Interviewer: The target is a TF-B3 domain-containing protein from Malvaceae, with this sequence: MTEIFKVVLDKIKKEKLRFHHNGGALPRGSNDLPVRNENGRSWKFNCKIEGGNCFSISGPEWRSFAKSKVNAMVTLYWEEDEHVYTIRVRN

The starting minibinder is: SELAEVKEIERELFQQLYSSKGEFRTLVKAGPKKHAKRRKELTAEIKETKERIKEQKARLVRVAAEERRNHHHN

Folding the sequences together gives this model.
């Protein structure tokens, strides 16, 4: 399980999250990134490379997921064995 | 425990702050007229993160006091 990002969300990041990742777990083009939580709920986030190892996550499903998560710590994982992105929230 | 979670969030906020300041410094070194929009965005991000840190420090004090009371009654 590879940690892609860990972040505390705020008013800015709930709209668009920029982060660095150099581990190669993210696609290099613009994509609908399928992500699920521990309860099996899924989202498709817009994920694109901004340059170098800088990526962004955005889109209507990101905003919907993130609007109730301001001040929470959100972690995205790549699960190699299952070939799935999973997202966790800690308050 | 709640105290451990509050400390972890505070640690992450400081990492976010230092990352934003580092990127800002890098953009300034690229030239004073370059990346003005991104520098403005980073200024706002730095301010927001500082406000979150202040709030988290207040939460830490409250949670730590609650844990002391729960472990010591005499």
């Amino acid at each position: 399980m590879t940690e892609i990002f860990k972040v505390v969300l705020d008013k800015i990041k709930k709209e668009k999250l920029r982060f660095h990742h150099n581990g190669g777990a993210l696609p290099r083009g613009s994509n609908d990134l399928p992500v699920r939580n521990e309860n099996g709920r899924s989202w498709k986030f817009n994920c694109k490379i901004e340059g170098g190892n800088c990526f962004s996550i955005s889109g209507p499903e990101w905003r919907s997921f993130a609007k109730s998560k301001v001040n929470a710590m959100v972690t995205l994982y790549w699960e190699e064995d299952e070939h799935v992105y999973t997202i966790r929230v800690r308050n | 425990s709640e105290l451990a979670e509050v400390k972890e969030i505070e640690r992450e906020l400081f990492q976010q702050l230092y990352s934003s300041k580092g990127e800002f410094r890098t953009l300034v070194k690229a030239g004073p007229k370059k990346h003005a929009k991104r520098r403005k965005e980073l200024t706002a991000e730095i301010k927001e993160t500082k406000e979150r840190i202040k709030e988290q420090k207040a939460r830490l004090v409250r949670v730590a006091a609650e844990e002391r009371r729960n472990h010591h009654h005499n």

Designer: All structures and binding outcomes here are computed, with nothing measured.

Interviewer: Does the replacement E45W, in the binder's second helix, hurt or help binding?

Designer: It is predicted to hurt badly. The glutamate rests against the target's I12, whereas with tryptophan the binder has no reliably placed pose. A large ring may be hard to accommodate here, though there are no new contacts to confirm that. The starting design remains the incumbent, the best so far.

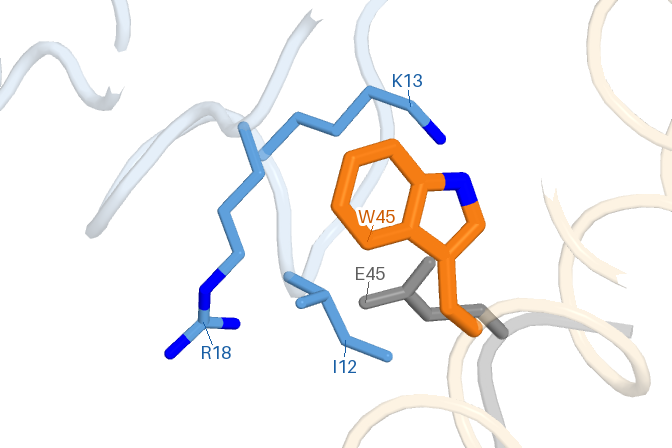
E45W near target I12, K13 and R18, with the old side chain in gray, the new one in orange and target residues in blue. The close-ups each come from a single predicted structure, whose polar contacts are dashed; the text goes by what most predictions agree on, which may be fewer bonds.

Interviewer: If the R52Q variant were made, would it lose grip on the target?

Designer: No, its predicted grip tightens greatly. The arginine, on the second helix, lies against target N71 and hydrogen-bonds to it. Glutamine keeps that bond, adds one to the backbone of target L9 and touches target D10. Elsewhere, binder I9 meets target N91. The shorter amide, able both to donate and to accept hydrogen bonds, seems well suited to bridging these polar groups. R52Q is carried forward.

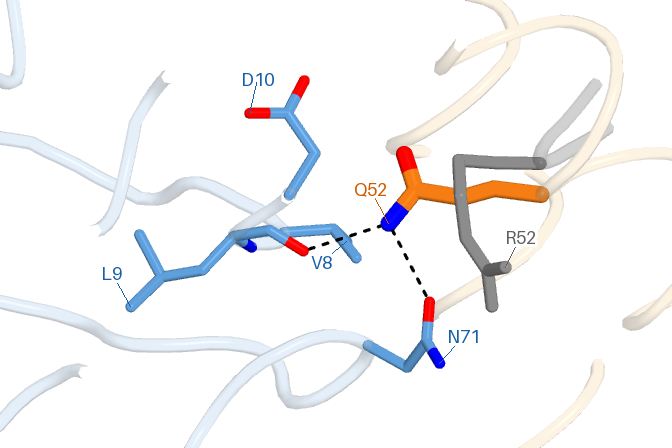
R52Q with target V8, L9, D10 and N71.

Interviewer: Would E48I bind better or worse than the new incumbent?

Designer: Better, according to the prediction. One helical turn from binder Q52, the glutamate lies against target D10 and K11. Isoleucine keeps both contacts and reaches target I12, although Q52 stops touching D10. The gain plausibly comes from adding nonpolar packing while removing a negative charge beside an aspartate. E48I joins the incumbent.

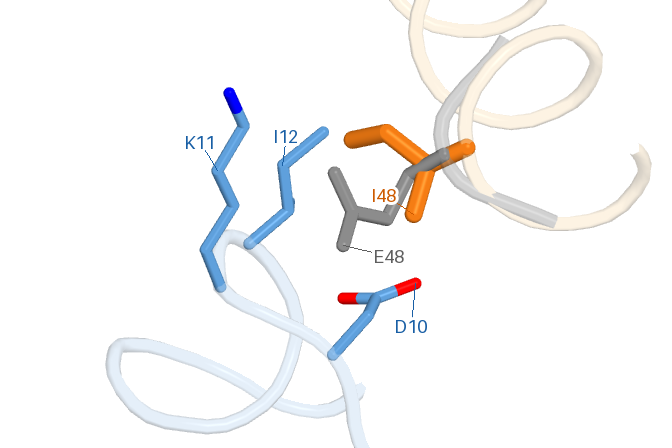
E48I beside target D10, K11 and I12.

Interviewer: How should Q52L rank against that design?

Designer: Far below it in predicted binding. Leucine's side chain cannot make the glutamine's hydrogen bonds to the target's L9 backbone and N71, and no dependable pose emerges for the variant. Since the two side chains are similar in size, the polar tip is probably what matters.

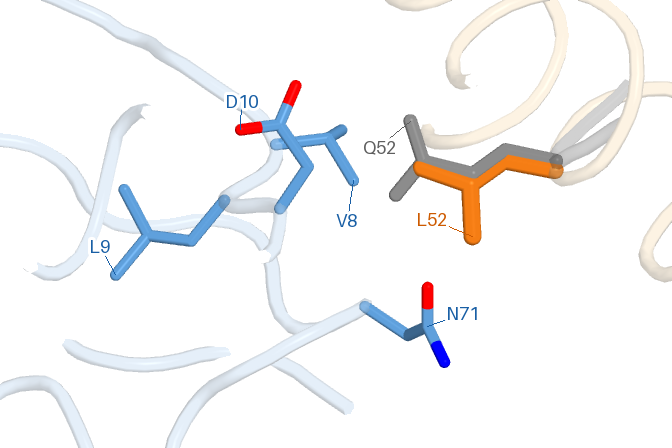
Q52L laid onto the earlier design's pose, with target V8, L9, D10 and N71.

Interviewer: Does E45F help or hurt?

Designer: It hurts modelled binding severely. In this incumbent, binder E45 forms a salt bridge with target K13. Phenylalanine has no charge to offer the lysine, and the variant cannot be placed on the target with any certainty. As with tryptophan, the cause could be added bulk, lost charge or both.

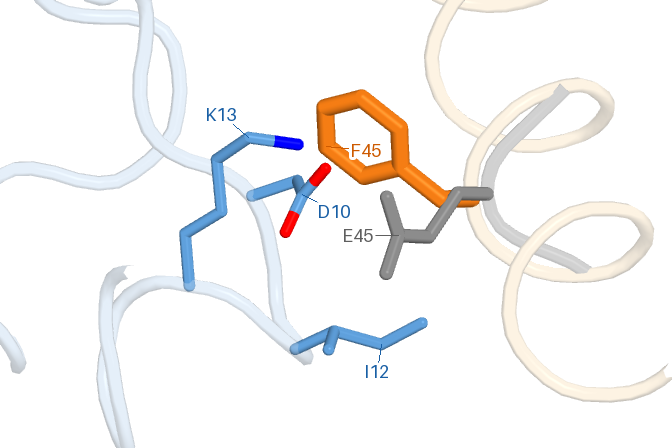
E45F superimposed on the earlier design's pose, near target D10, I12 and K13.

Interviewer: Turning to the first helix, would E12W loosen the binder's grip?

Designer: Yes, it is expected to loosen considerably. The glutamate sits against K6, V8 and M73 on the target's strands. Tryptophan retains those contacts and adds target V7 and a hydrogen bond to the K6 backbone. These contacts do not explain the loss. Perhaps the ring is too large for the helix to settle comfortably.

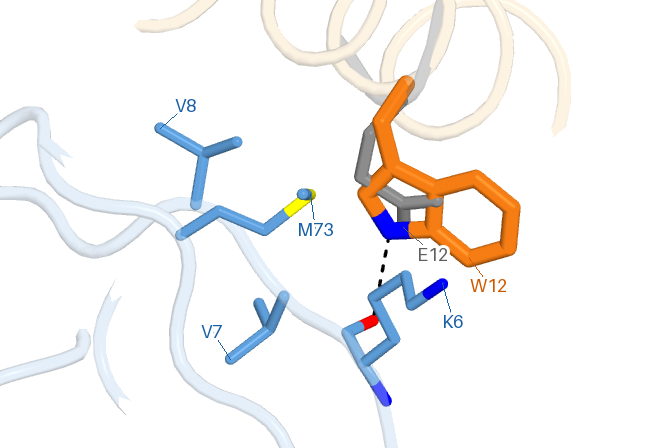
E12W against target K6, V7, V8 and M73.

Interviewer: And would E12V bind better or worse than the incumbent?

Designer: It is predicted to bind better. Valine keeps the glutamate's contacts with target K6, V8 and M73 and adds V7. Tryptophan reaches the same residues, so the difference probably lies in fit: a compact nonpolar side chain can cover this largely hydrophobic patch without crowding it or burying a charge. The incumbent now carries R52Q, E48I and E12V.

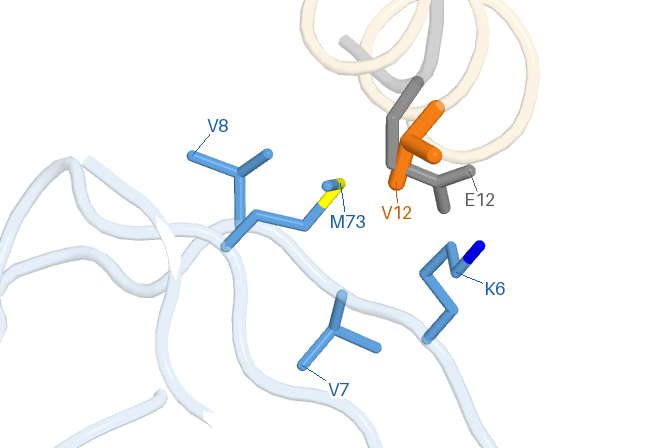
E12V against target K6, V7, V8 and M73.

Interviewer: Where does Q52K rank?

Designer: Below the incumbent in computed binding. Lysine still hydrogen-bonds to target N71 and touches D10, but the bond to the target's L9 backbone disappears. So does the one from binder R59 to the backbone of target N91. Lysine thus resembles the original arginine, suggesting that reaching N71 is only part of this position's job.

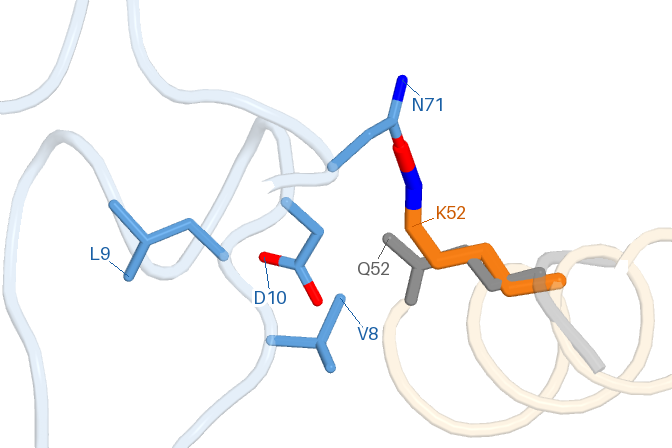
Q52K with target V8, L9, D10 and N71.

Interviewer: On the present incumbent, does E45W hurt or help?

Designer: It hurts in the prediction, though less drastically than on the starting design. Glutamate and tryptophan both lean on target I12, so the ring finds no new partner, while binder Q16 loses contact with target V7. Bulk on the second helix may disturb how the first sits. E45 stays.

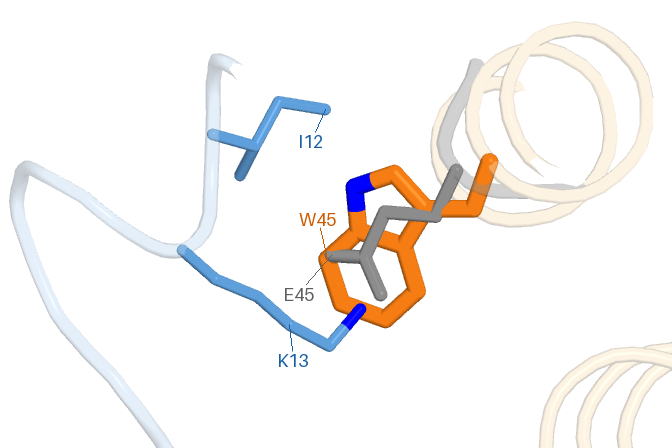
E45W beside target I12 and K13.

Interviewer: Would the I48T variant lose grip?

Designer: No, its modelled grip stays about the same. Isoleucine covers target D10, K11 and I12, whereas threonine only grazes D10. Meanwhile binder E41 meets target I12, binder E45 comes against target D10 despite their like charges, and binder V12 loses target V8. Neighbours may compensate for the smaller side chain. The tie also suggests that removing glutamate matters more at position 48 than isoleucine's extra packing. I48 is retained.

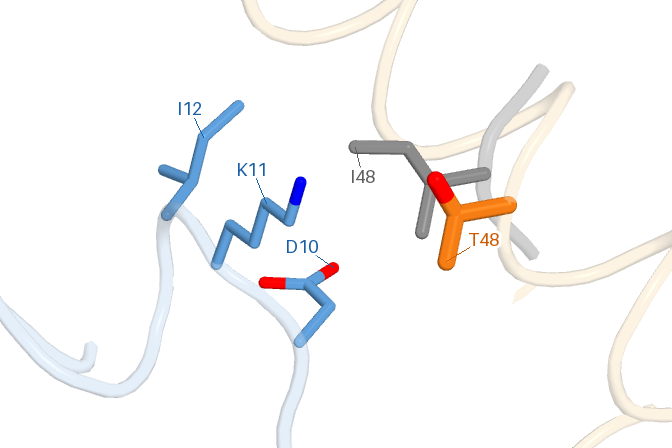
I48T beside target D10, K11 and I12.

Interviewer: Is E8Y better or worse at binding than the incumbent?

Designer: Worse, as computed. This first-helix glutamate forms a salt bridge with target K6 and touches M73. Tyrosine contacts both and hydrogen-bonds to K6. Elsewhere, binder E5 gains a salt bridge with target R90 and binder R11 is no longer near the like-charged K6, but binder V12 loses target V7. With such mixed changes the cause is unclear, though the ring may disrupt nearby packing.

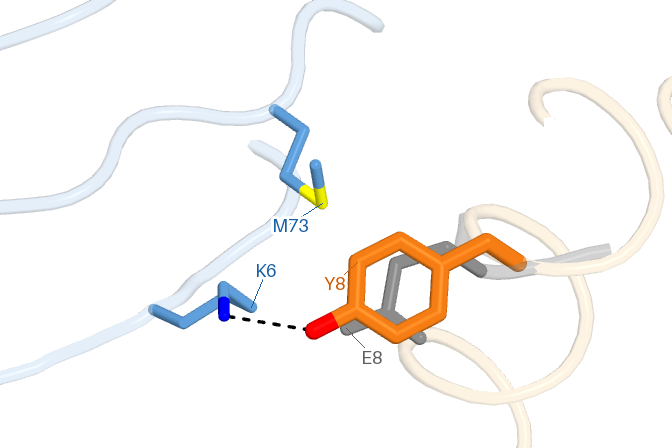
E8Y with target K6 and M73.

Interviewer: How should R38E be ranked?

Designer: Level with the incumbent in predicted binding. The arginine, on the second helix, lies against target R18, putting positive charges close together. Reversing the charge could in principle create a salt bridge, but the glutamate makes no lasting target contact. Relief from repulsion may offset the lost packing, or neither may matter much. R38 stays.

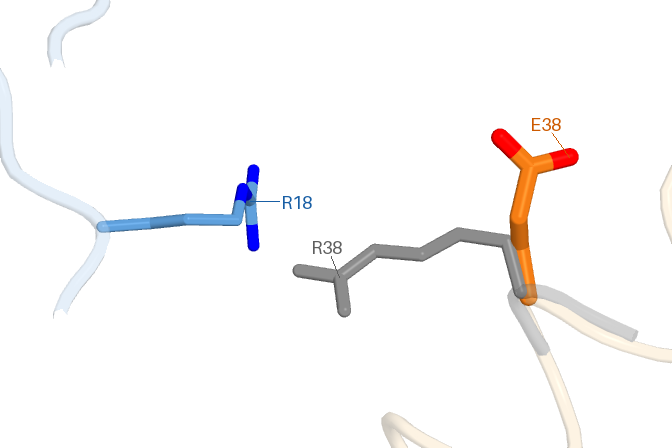
R38E near target R18.

Interviewer: Does I9F help or hurt?

Designer: Neither, by the prediction. On the first helix, isoleucine touches target M73, while phenylalanine spreads across target V8, A72, M73 and N91. However, binder R59 loses its hydrogen bond to the N91 backbone. The broader packing and the lost bond may cancel, and the replacement is not carried forward.

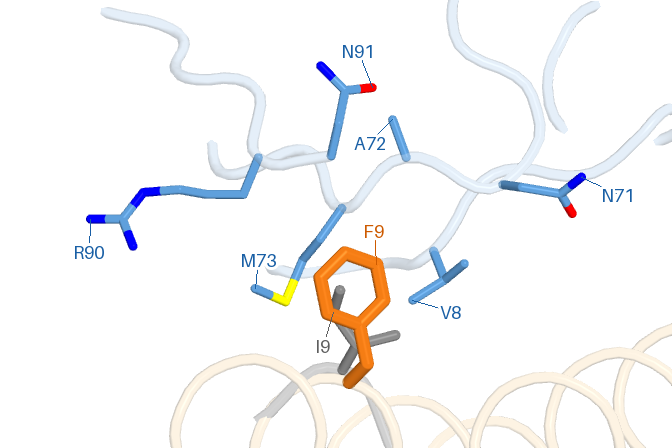
I9F among target V8, N71, A72, M73, R90 and N91.

Interviewer: Would L13F cost the binder any grip?

Designer: Yes, a great deal of its predicted grip. Both side chains reach from the first helix to target V8, but with phenylalanine other contacts give way. Binder E8 leaves target M73, binder V12 leaves target V8, and binder Q52 loses its bond to the target's L9 backbone. The larger ring probably acts as a wedge, with effects reaching both helices.

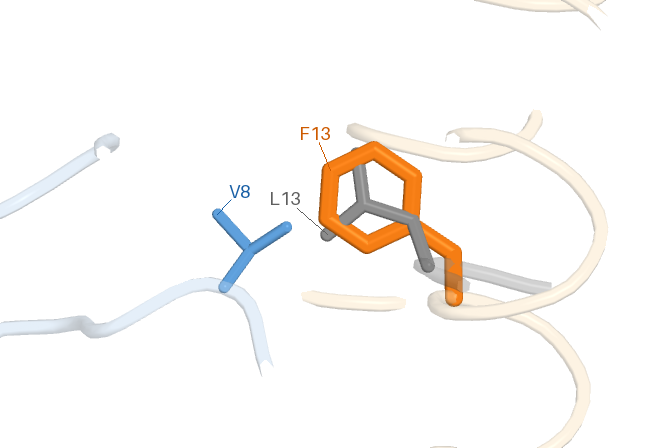
L13F against target V8.

Interviewer: Would T43I bind better or worse?

Designer: It is expected to bind about the same. Neither threonine nor isoleucine makes a persistent target contact from this second-helix position, so the added hydrophobic surface apparently has nothing to engage. The incumbent stands.

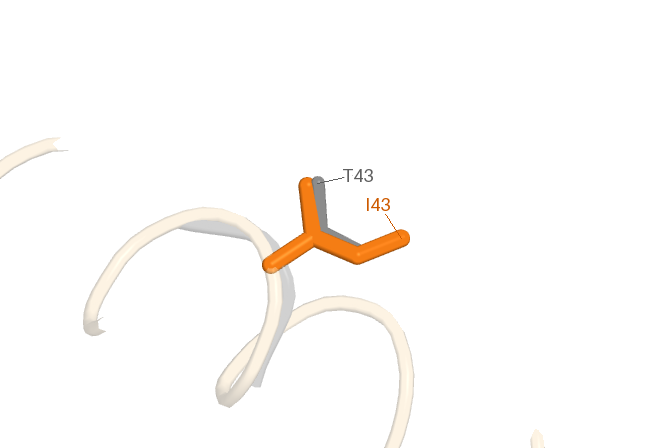
T43I, with no target residue close enough to be drawn.

Interviewer: How does Q52V rank against the incumbent?

Designer: Its modelled binding ranks lower. Glutamine's hydrogen bonds to the target's L9 backbone and N71 are gone, and valine merely brushes target V8 and N71. The side chain that suits binder position 12 appears too short and too nonpolar here, where the partners are hydrogen-bonding groups.

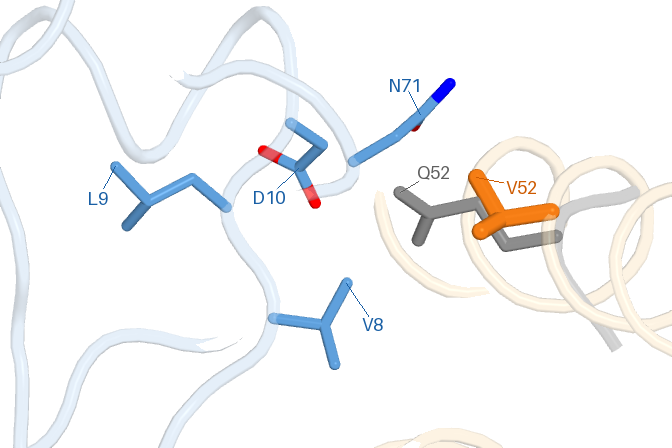
Q52V with target V8, L9, D10 and N71.

Interviewer: Does E8Q hurt or help binding?

Designer: Neither, as far as the prediction shows. Glutamine keeps the contact with target M73 but gives up the salt bridge to target K6, and binder R11 no longer sits close to that lysine. Those electrostatic changes may balance. Since the charge seems dispensable, tyrosine's trouble here is more likely its size or shape. E8 remains.

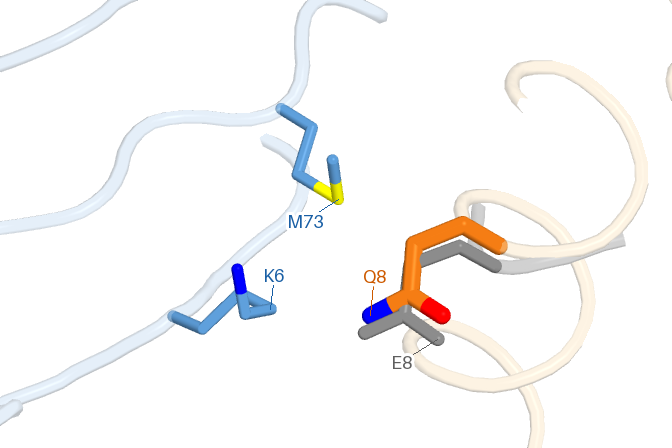
E8Q with target K6 and M73.

Interviewer: If A64E were made, would the binder lose grip?

Designer: No, its computed grip is essentially unchanged. This position lies far along the second helix, where neither alanine nor glutamate holds any contact with the target. The new charge presumably meets only solvent, and the incumbent keeps alanine.

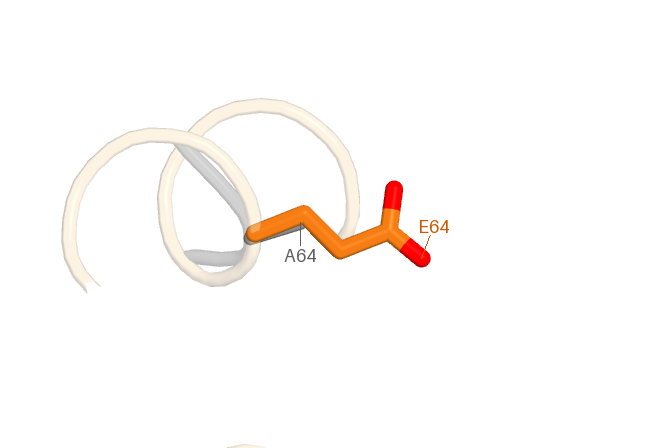
A64E, with no target residue near enough to show.

Interviewer: Which design is best overall?

Designer: The one carrying E12V, E48I and R52Q. It ranks far above the start in predicted binding, and its interface is modelled with confidence. Its sequence is: SELAEVKEIERVLFQQLYSSKGEFRTLVKAGPKKHAKRRKELTAEIKITKEQIKEQKARLVRVAAEERRNHHHN

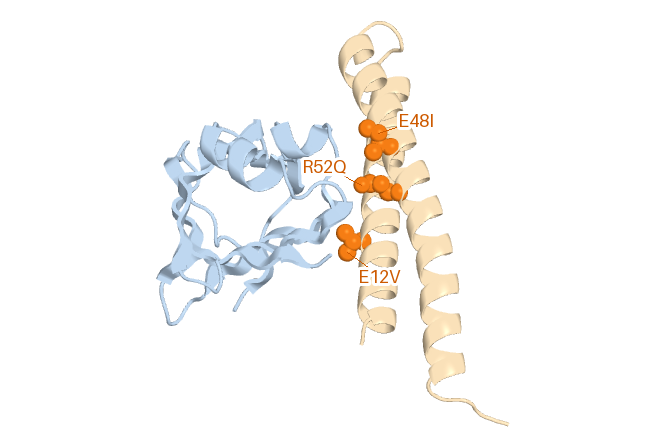
The whole final complex, with the target in pale blue, the binder in pale orange and side chains that differ from the start as orange spheres.

Interviewer: What does this target want from a binder?

Designer: On the first helix, the predictions favor modestly sized nonpolar side chains against the target's strands. Binder V12 covers target K6, V7, V8 and M73, binder L13 rests on V8, and binder Q16 hydrogen-bonds to the V8 backbone. Binder position 8 accepts glutamate or glutamine, and position 9 isoleucine or phenylalanine.

On the second helix, they favor glutamine at 52, linking the target's L9 backbone and N71. Arginine, lysine, leucine and valine all fall short there. Position 48, beside target D10, does better with uncharged isoleucine than with glutamate, and threonine serves about as well as isoleucine. Glutamate is preferred to either ring tried at 45, while the replacements at 38, 43 and 64 make little difference.

The predictions also favor keeping large aromatic rings away from binder positions 8, 12, 13 and 45, even where a ring would touch more of the target. A side chain seems to serve best when it fits its own patch and leaves room for its neighbours' packing and hydrogen bonds.